Scientist: The target is a Fur family transcriptional regulator from Bacillaceae.

Target sequence: MEDEQLVPLLKKRGLRITAQRVLILKTIASLGGHPSAEDIHRELPYMSLPTIYSNLKLFVKLGILKELSHGDAKSKYELFTSQHYHVICKSCGKIADLDYPHLKEVEHAAAQLTNFKVNSHFLGIYGICTTCQEQQQR

Starting minibinder: MSKREEFLRRLKRIVKRLRGNPRLKVEWDDNNVVTVQVGDPDNRVEVMIDGDKVYIVSDELVETFPIDDPAAILRRWVRYVREKLAQ

This is the structural model for those sequences.
């Protein structure tokens, strides 16, 4: 994520632009995938874990990040600007990205059936990853 | 001496000079983030070093530099502080 993208992103959400917030967001973008708070802390050892958690919660609340979790597994995070779905292993919590067209037809059907003005949707798909499938066949 | 050590040494000297100006509120936190504020809390410029990179941050910009030339980066940061003083 480029530096010029961070200013409007934070301002649009009403956040003061601070070095700590910038660094956390750049680290998430650089790591790719779906890092946990501990993954982020490993890259930012000079920043306390409570500071990282506090900002992650704030970013999720304000729609900057998506929080991905399953049961008691550690939460994972990604930038909300991602336009793909997720497949989550129920056994180990591994997350795969699903690059599939936005399901506008589901939003349209929801509006038709409920008479709501529909703005967005979230879709998580649960299954068993290849590693866990192999372990189950043993 | 590492580039990080040179940066911090130069930063310390600059902060001492800036703290002599009563119009500036200068804070240096435990994470080596230095914030200079002029009046309004949103009228501020921060500088931070993390690893081999330096970040300059304000309400208008975010800039990232490899720590190749500590003096040049800090001159740039001080220029932003002076701009905030001038309005």
């Amino acid at each position: 994520m480029e530096d010029e993208q961070l200013v409007p992103l934070l301002k649009k959400r009403g956040l003061r632009i601070t070095a700590q917030r910038v660094l956390i967001l750049k680290t998430i973008a650089s790591l790719g995938g779906h890092p946990s708070a501990e993954d982020i802390h490993r890259e930012l050892p000079y920043m306390s874990l409570p500071t990282i958690y506090s900002n992650l919660k704030l970013f999720v609340k304000l729609g900057i990040l998506k929080e991905l979790s399953h049961g008691d597994a550690k939460s994972k995070y990604e930038l909300f600007t991602s336009q793909h779905y997720h497949v989550i292993c129920k056994s180990c919590g591994k997350i795969a990205d699903l690059d599939y067209p936005h399901l506008k037809e589901v939003e349209h059907a929801a509006a038709q059936l409920t008479n709501f003005k529909v703005n967005s949707h979230f879709l998580g798909i649960y299954g068993i990853c290849t590693t866990c499938q192999e372990q189950q066949q043993r | 001496m590492s580039k990080r050590e040179e940066f911090l040494r130069r930063l310390k000297r600059i902060v001492k000079r800036l703290r002599g100006n009563p119009r500036l509120k200068v804070e240096w936190d435990d994470n080596n983030v230095v914030t200079v504020q002029v009046g309004d809390p949103d009228n501020r410029v921060e500088v931070m070093i993390d690893g081999d990179k330096v970040y300059i941050v304000s309400d208008e910009l975010v800039e990232t530099f490899p720590i190749d030339d500590p003096a040049a980066i800090l001159r740039r940061w001080v220029r932003y502080v002076r701009e905030k003083l001038a309005q």

Colleague: All structures and binding outcomes here are computed predictions, and none has been measured.

Scientist: The first round changes binder proline 41 to aspartate and methionine 48 to phenylalanine. The proline grazes target Arg16, and the methionine rests on target Ala19 and Leu23. What happens?

Colleague: Predicted affinity is lower. No reliable pose emerges, so contacts cannot explain why.

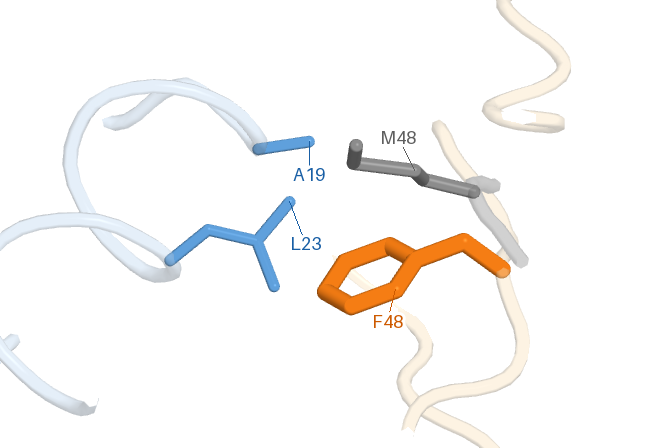
Methionine 48 to phenylalanine, with the old side chain gray, the new one orange, and target Ala19 and Leu23 blue. Dashes in these pictures mark polar contacts in a single prediction; the description keeps to bonds found in a majority of the models.

Scientist: What about that same methionine 48 to arginine, with leucine 61 to isoleucine, where the leucine brushes target Val7?

Colleague: The predicted effect is negative. The pose is uncertain, though a charge may suit the methionine's nonpolar patch poorly.

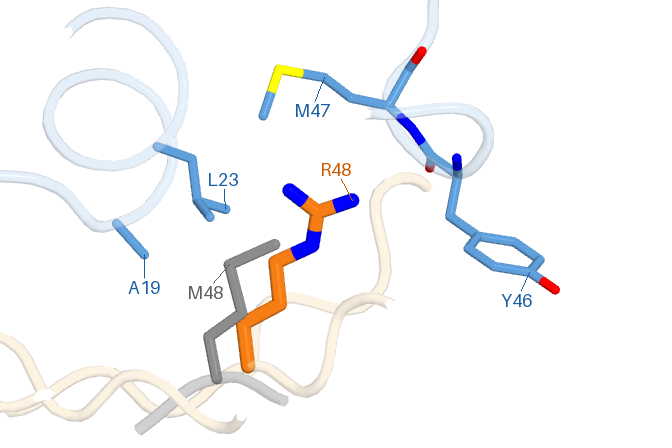
Methionine 48 to arginine, beside target Ala19, Leu23, Tyr46 and Met47.

Scientist: And methionine 48 to isoleucine, with valine 62 to tyrosine? The valine meets target Asp3, Val7 and Val22.

Colleague: That is computed to be unfavorable. The binder cannot be placed reliably, and either edit could be responsible.

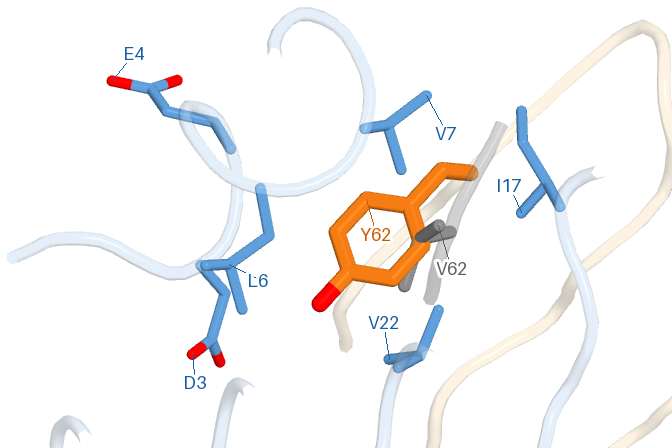
Valine 62 to tyrosine, near target Asp3, Val7 and Val22.

Scientist: Next come aspartate 50 to alanine and tyrosine 55 to methionine. Both old residues touch target Leu23, and the tyrosine also reaches target Lys26.

Colleague: Predicted affinity is much higher, and this becomes the parent sequence. Binder Ala50 meets target Tyr46, while binder Met55 lies against target Val22 and Leu23. Less charge and more flexible nonpolar packing probably suit this patch, outweighing binder Thr64's lost hydrogen bonds to target Asp3.

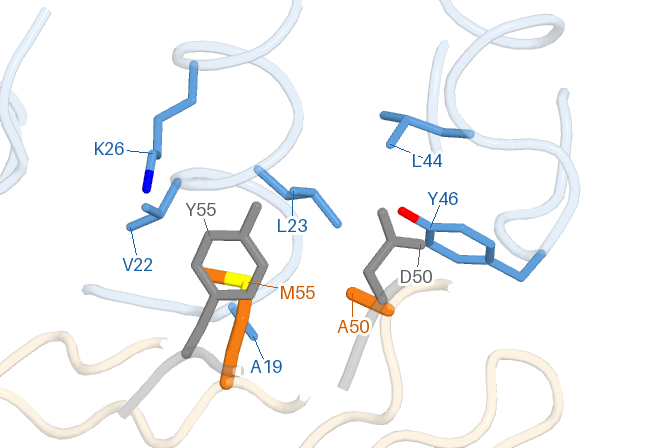
Tyrosine 55 to methionine and aspartate 50 to alanine, with target Val22, Leu23, Lys26 and Tyr46.

Scientist: How about aspartate 29 to asparagine and arginine 44 to alanine? The aspartate skims target Gln20, and the arginine presses against the similarly charged target Arg16.

Colleague: The pair is predicted to be harmless, and the parent sequence stays. Binder Asn29 makes no steady contact, and Ala44 grazes target Arg16, whose salt bridge moves from binder Asp42 to Glu46. Binder Asp30 gains hydrogen bonds to target Gln20 and Thr51. Gains and losses may cancel.

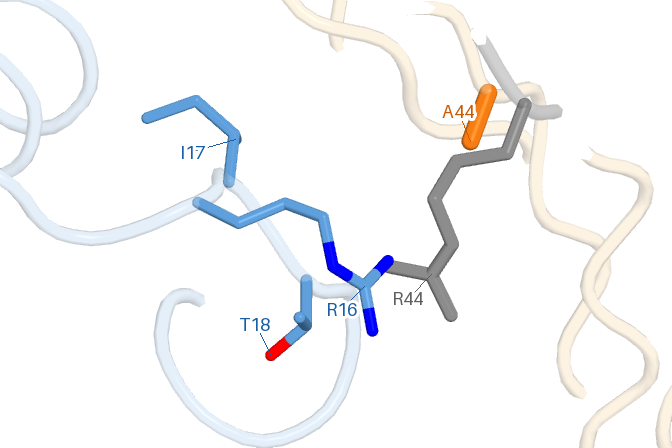
Arginine 44 to alanine, beside target Arg16, Ile17 and Thr18.

Scientist: Suppose we change valine 33 to leucine and alanine 50 to leucine, where the old residues touch target Gln20 and Tyr46, respectively.

Colleague: Predicted affinity is far lower, with no dependable pose. Crowding is possible, but there are no contacts to confirm it.

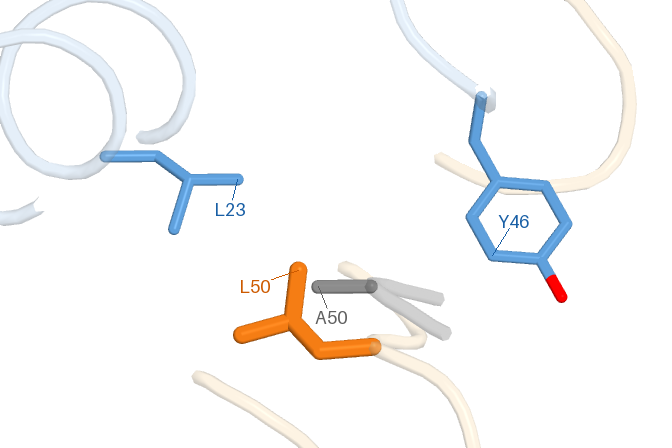
Alanine 50 to leucine, with target Leu23 and Tyr46.

Scientist: What of arginine 44 to leucine, beside target Arg16, and methionine 48 to tyrosine? The methionine now spans target Ala19, Gln20, Leu23 and Tyr46.

Colleague: The modelled interface deteriorates. The leucine still touches target Arg16, but binder Asp42 loses its salt bridge. The tyrosine misses target Gln20, perhaps because a rigid ring follows this surface less well.

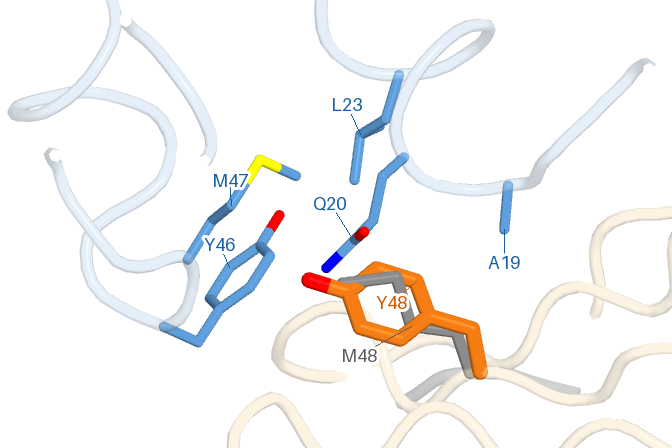
Methionine 48 to tyrosine, among target Ala19, Gln20, Leu23 and Tyr46.

Scientist: Consider glutamate 46 to aspartate and valine 62 to isoleucine. The glutamate contacts target Thr18 and hydrogen-bonds to the backbone of target Ala19; the valine touches target Asp3 and Val22.

Colleague: This is predicted to be harmful. The isoleucine adds target Val7, but the aspartate loses the backbone bond, plausibly through its shorter reach.

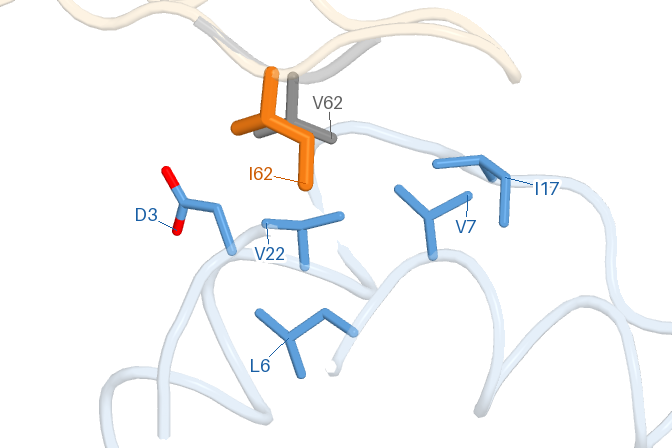
Valine 62 to isoleucine, near target Asp3, Val7 and Val22.

Scientist: And arginine 44 to valine, again at target Arg16, with aspartate 59 to asparagine? The aspartate's backbone hydrogen-bonds to target Lys11.

Colleague: The modelled interface improves, and both edits enter the parent sequence. The asparagine keeps that bond and adds one to target Ile17's backbone, probably because its amide can donate hydrogen bonds. The valine meets target Arg16 without repulsion, and binder Glu46 takes over Asp42's salt bridge. Neither edit can take sole credit.

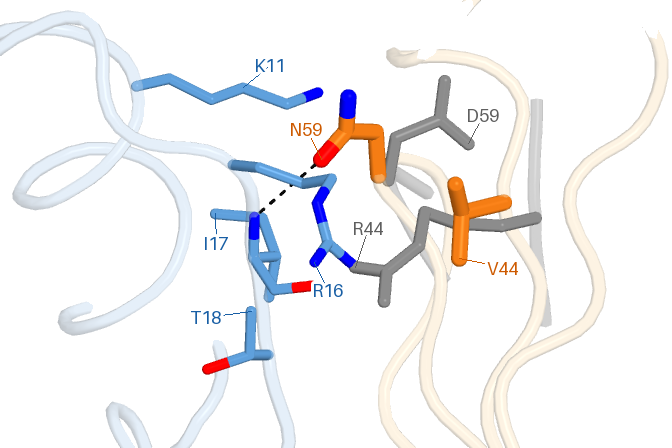
Aspartate 59 to asparagine and arginine 44 to valine, with target Lys11, Arg16 and Ile17.

Scientist: This round has proline 41 to glycine, at the edge of target Arg16, and asparagine 59 to tryptophan, at those bonds to target Lys11 and Ile17.

Colleague: The predicted effect is strongly negative. The glycine has no steady contact, and the tryptophan leans on target Lys11 but loses the bond to target Ile17. That loss and a looser loop may both matter.

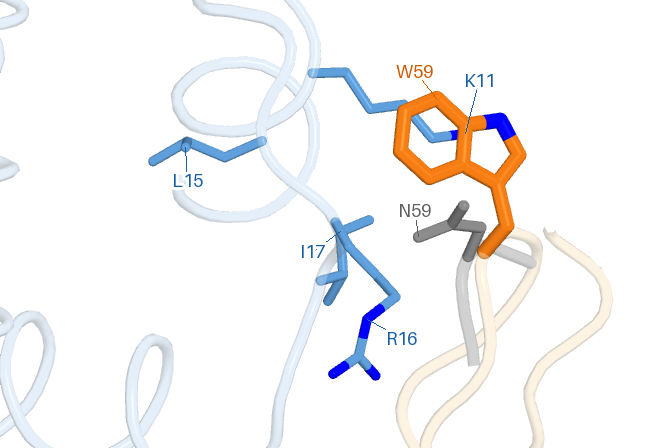
Asparagine 59 to tryptophan, beside target Lys11, Leu15, Arg16 and Ile17.

Scientist: What about alanine 50 to leucine with glycine 51 to alanine? Both old residues touch target Tyr46, the glycine only faintly.

Colleague: Predicted affinity is much lower. The leucine meets target Leu23 instead, and neither position holds target Tyr46, suggesting little room for bulk.

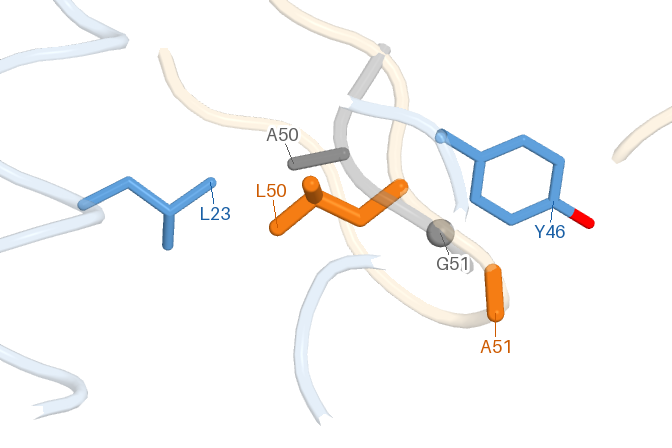
Alanine 50 to leucine and glycine 51 to alanine, with target Leu23 and Tyr46.

Scientist: Now asparagine 31 to glutamate and methionine 48 to alanine. The asparagine touches target Met47 and hydrogen-bonds to target Thr51 and the Ser48 backbone; the methionine covers the patch around target Leu23.

Colleague: These are computed to be unfavorable. The glutamate holds no contact, and the alanine only grazes target Ala19. Lost bonds and lost packing probably both contribute.

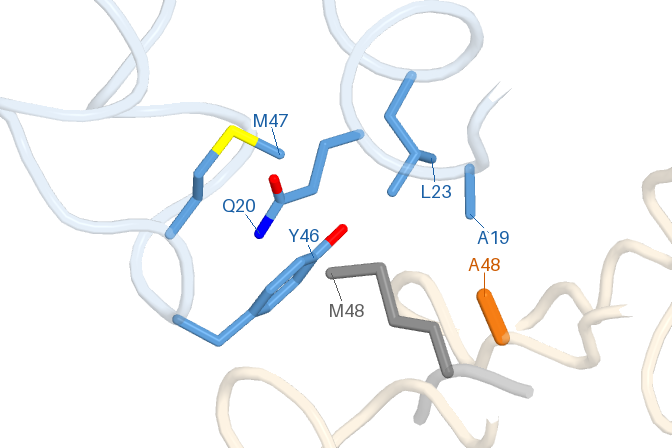
Methionine 48 to alanine, facing target Ala19, Gln20, Leu23 and Tyr46.

Scientist: How do valine 33 to aspartate and proline 41 to asparagine fare? The valine rests on target Gln20, and the proline brushes target Arg16.

Colleague: Predicted affinity is about unchanged, so neither is kept. The asparagine makes no steady contact. The aspartate hydrogen-bonds to target Gln20, perhaps offsetting the loss of binder Glu46's salt bridge and binder Asn59's bond to target Ile17.

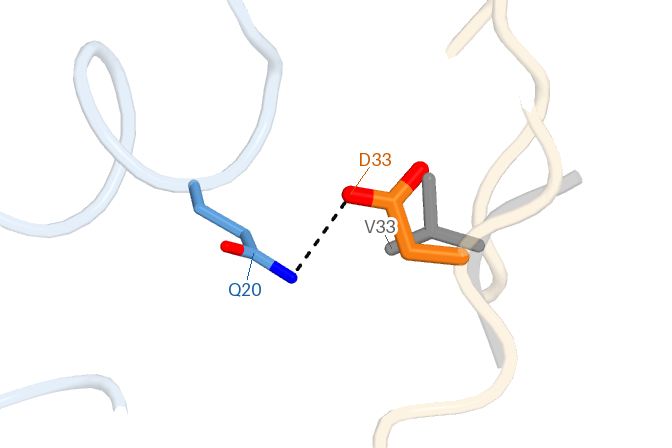
Valine 33 to aspartate, beside target Gln20.

Scientist: Take valine 57 to glycine and asparagine 59 to histidine. The valine covers target Ile17, Thr18 and Ala19; the asparagine bonds to target Lys11 and Ile17.

Colleague: The modelled interface deteriorates sharply. The glycine loses that packing, and the histidine merely skims target Ile17, so the grip on this target loop probably loosens.

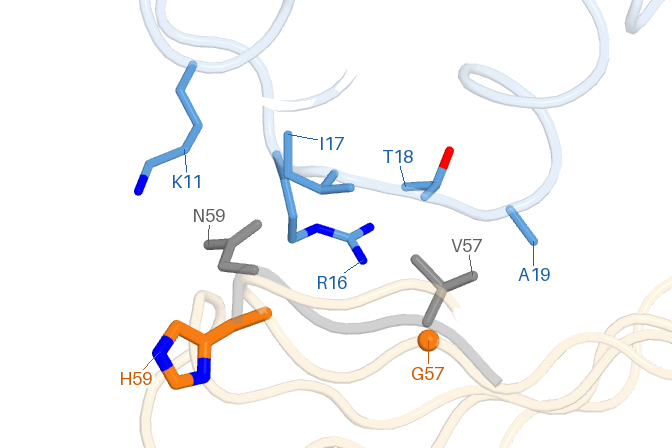
Asparagine 59 to histidine and valine 57 to glycine, with target Lys11, Ile17, Thr18 and Ala19.

Scientist: And alanine 50 to valine with methionine 55 to leucine? The alanine touches target Tyr46, the methionine target Ala19, Val22 and Leu23.

Colleague: They are predicted to be very harmful. The valine shifts to target Leu23, the leucine misses target Ala19, and binder Asn31 loses its hydrogen bonds. Branched side chains may disturb how the sheet sits.

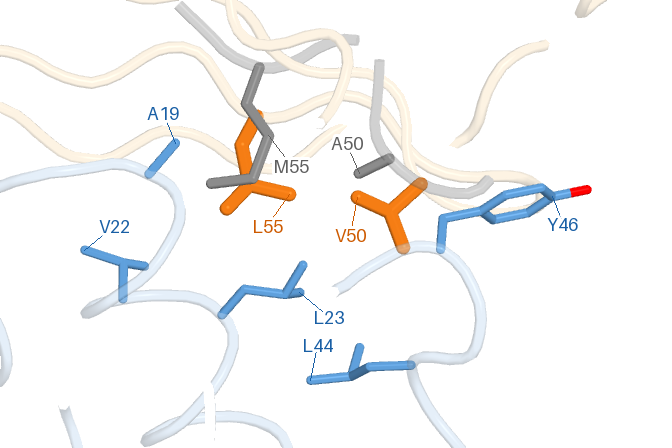
Methionine 55 to leucine and alanine 50 to valine, near target Ala19, Val22, Leu23 and Tyr46.

Scientist: What about glutamate 46 to aspartate and methionine 48 to valine? The glutamate engages target Arg16, Thr18 and Ala19, next to the methionine's broad patch.

Colleague: That is computed to be highly unfavorable. The aspartate keeps the bond to target Ala19 but loses the salt bridge, and the valine misses target Gln20 and Tyr46. Both seem too short.

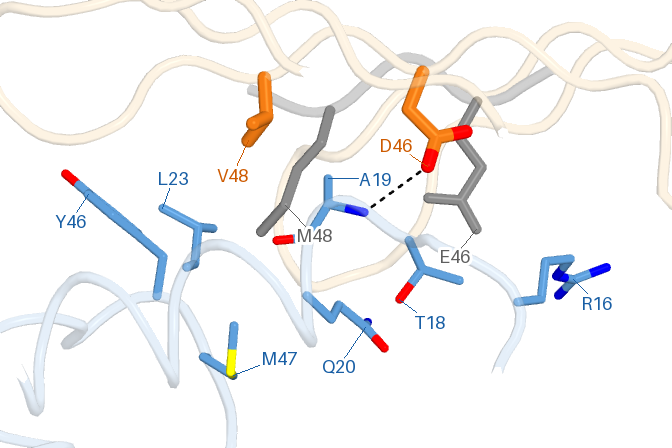
Methionine 48 to valine and glutamate 46 to aspartate, with target Arg16, Ala19, Gln20 and Tyr46.

Scientist: Then glutamate 46 to arginine and valine 57 to isoleucine, where both old residues contact target Thr18 and Ala19?

Colleague: Predicted affinity is far lower. No trustworthy pose results, though repulsion from target Arg16 is a plausible cause.

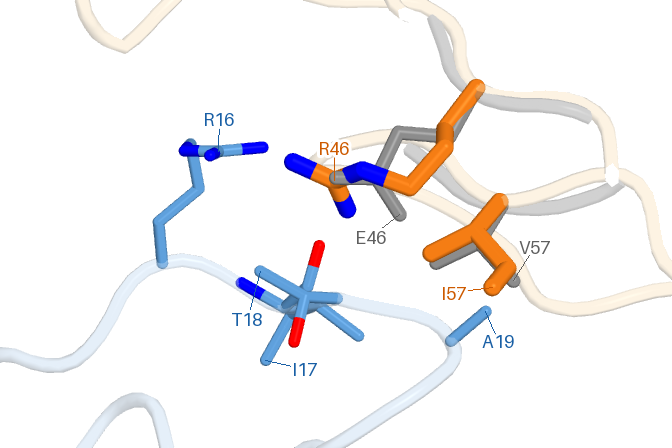
Glutamate 46 to arginine and valine 57 to isoleucine, laid onto the earlier design's pose beside target Arg16, Ile17, Thr18 and Ala19.

Scientist: What of lysine 3 to leucine and arginine 76 to lysine? Both lie in binder helices without steady target contact.

Colleague: The predicted effect is neutral, presumably because the new residues also stay off the target. The parent sequence stands.

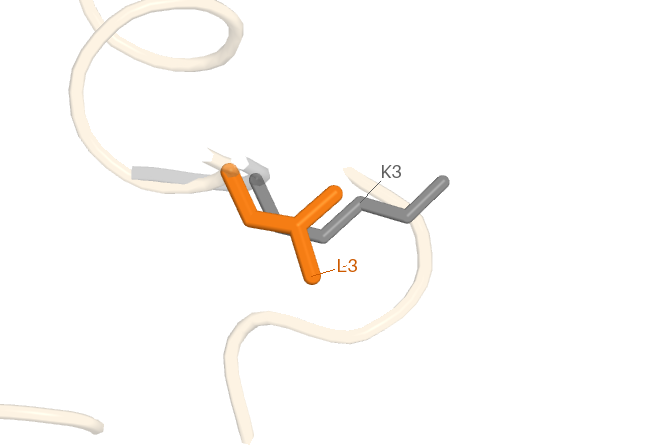
Lysine 3 to leucine, with no target residue close enough to draw.

Scientist: And aspartate 30 to glutamate with isoleucine 49 to leucine? The aspartate has no steady contact, and the isoleucine grazes target Tyr46.

Colleague: Predicted affinity is higher, and both are kept. The longer glutamate just reaches target Ser48 and Thr51, and the leucine still grazes target Tyr46. Such faint contacts do not explain the gain.

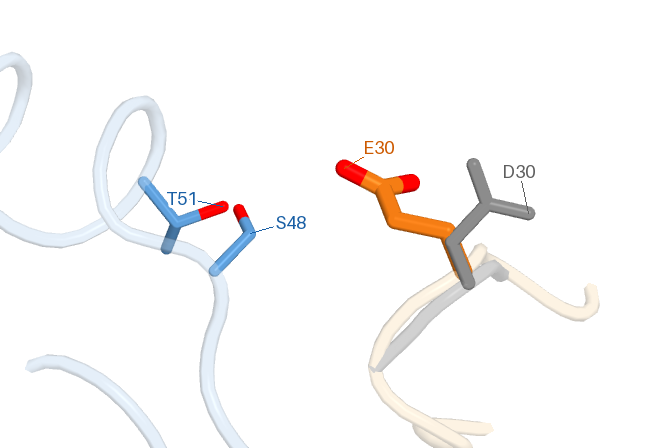
Aspartate 30 to glutamate, near target Ser48 and Thr51.

Scientist: Which design ranks best overall?

Colleague: That one, with a confidently modelled interface and much higher predicted affinity than the start. It carries binder Glu30, Val44, Leu49, Ala50, Met55 and Asn59.

Its sequence: MSKREEFLRRLKRIVKRLRGNPRLKVEWDENNVVTVQVGDPDNVVEVMLAGDKVMIVSNELVETFPIDDPAAILRRWVRYVREKLAQ

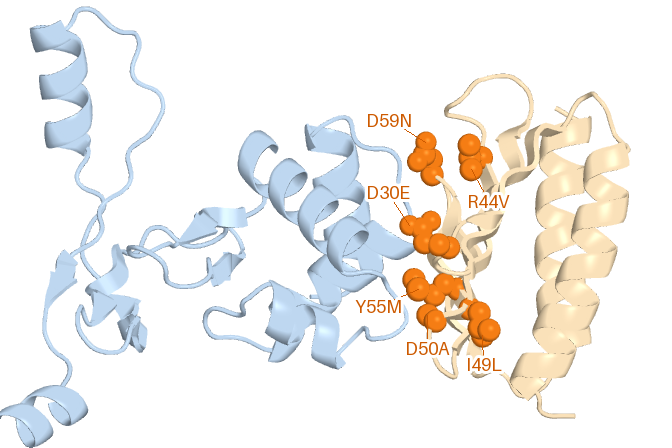
The whole final complex, target pale blue and binder pale orange, with side chains that differ from the start as orange spheres.

Scientist: So what does this target want from a binder?

Colleague: The predictions favor a nonpolar sheet face over target Ala19, Val22, Leu23 and Tyr46. On the binder, that means flexible Met48 and Met55, small Ala50, and compact Val57 and Val62.

They also favor polar anchors: binder Glu46 for target Arg16 and the Ala19 backbone, binder Asn59 for target Lys11 and the Ile17 backbone, and binder Asn31 for target Ser48 and Thr51. Binder Val44 sits beside target Arg16 without a competing charge, though removing that charge does not always help.

Because the edits come in pairs, these individual preferences are inferences. Still, the predictions argue against enlarging binder Ala50, replacing either interface methionine, shortening Glu46 or reversing its charge, stripping Val57's side chain, and putting a ring in place of Asn59.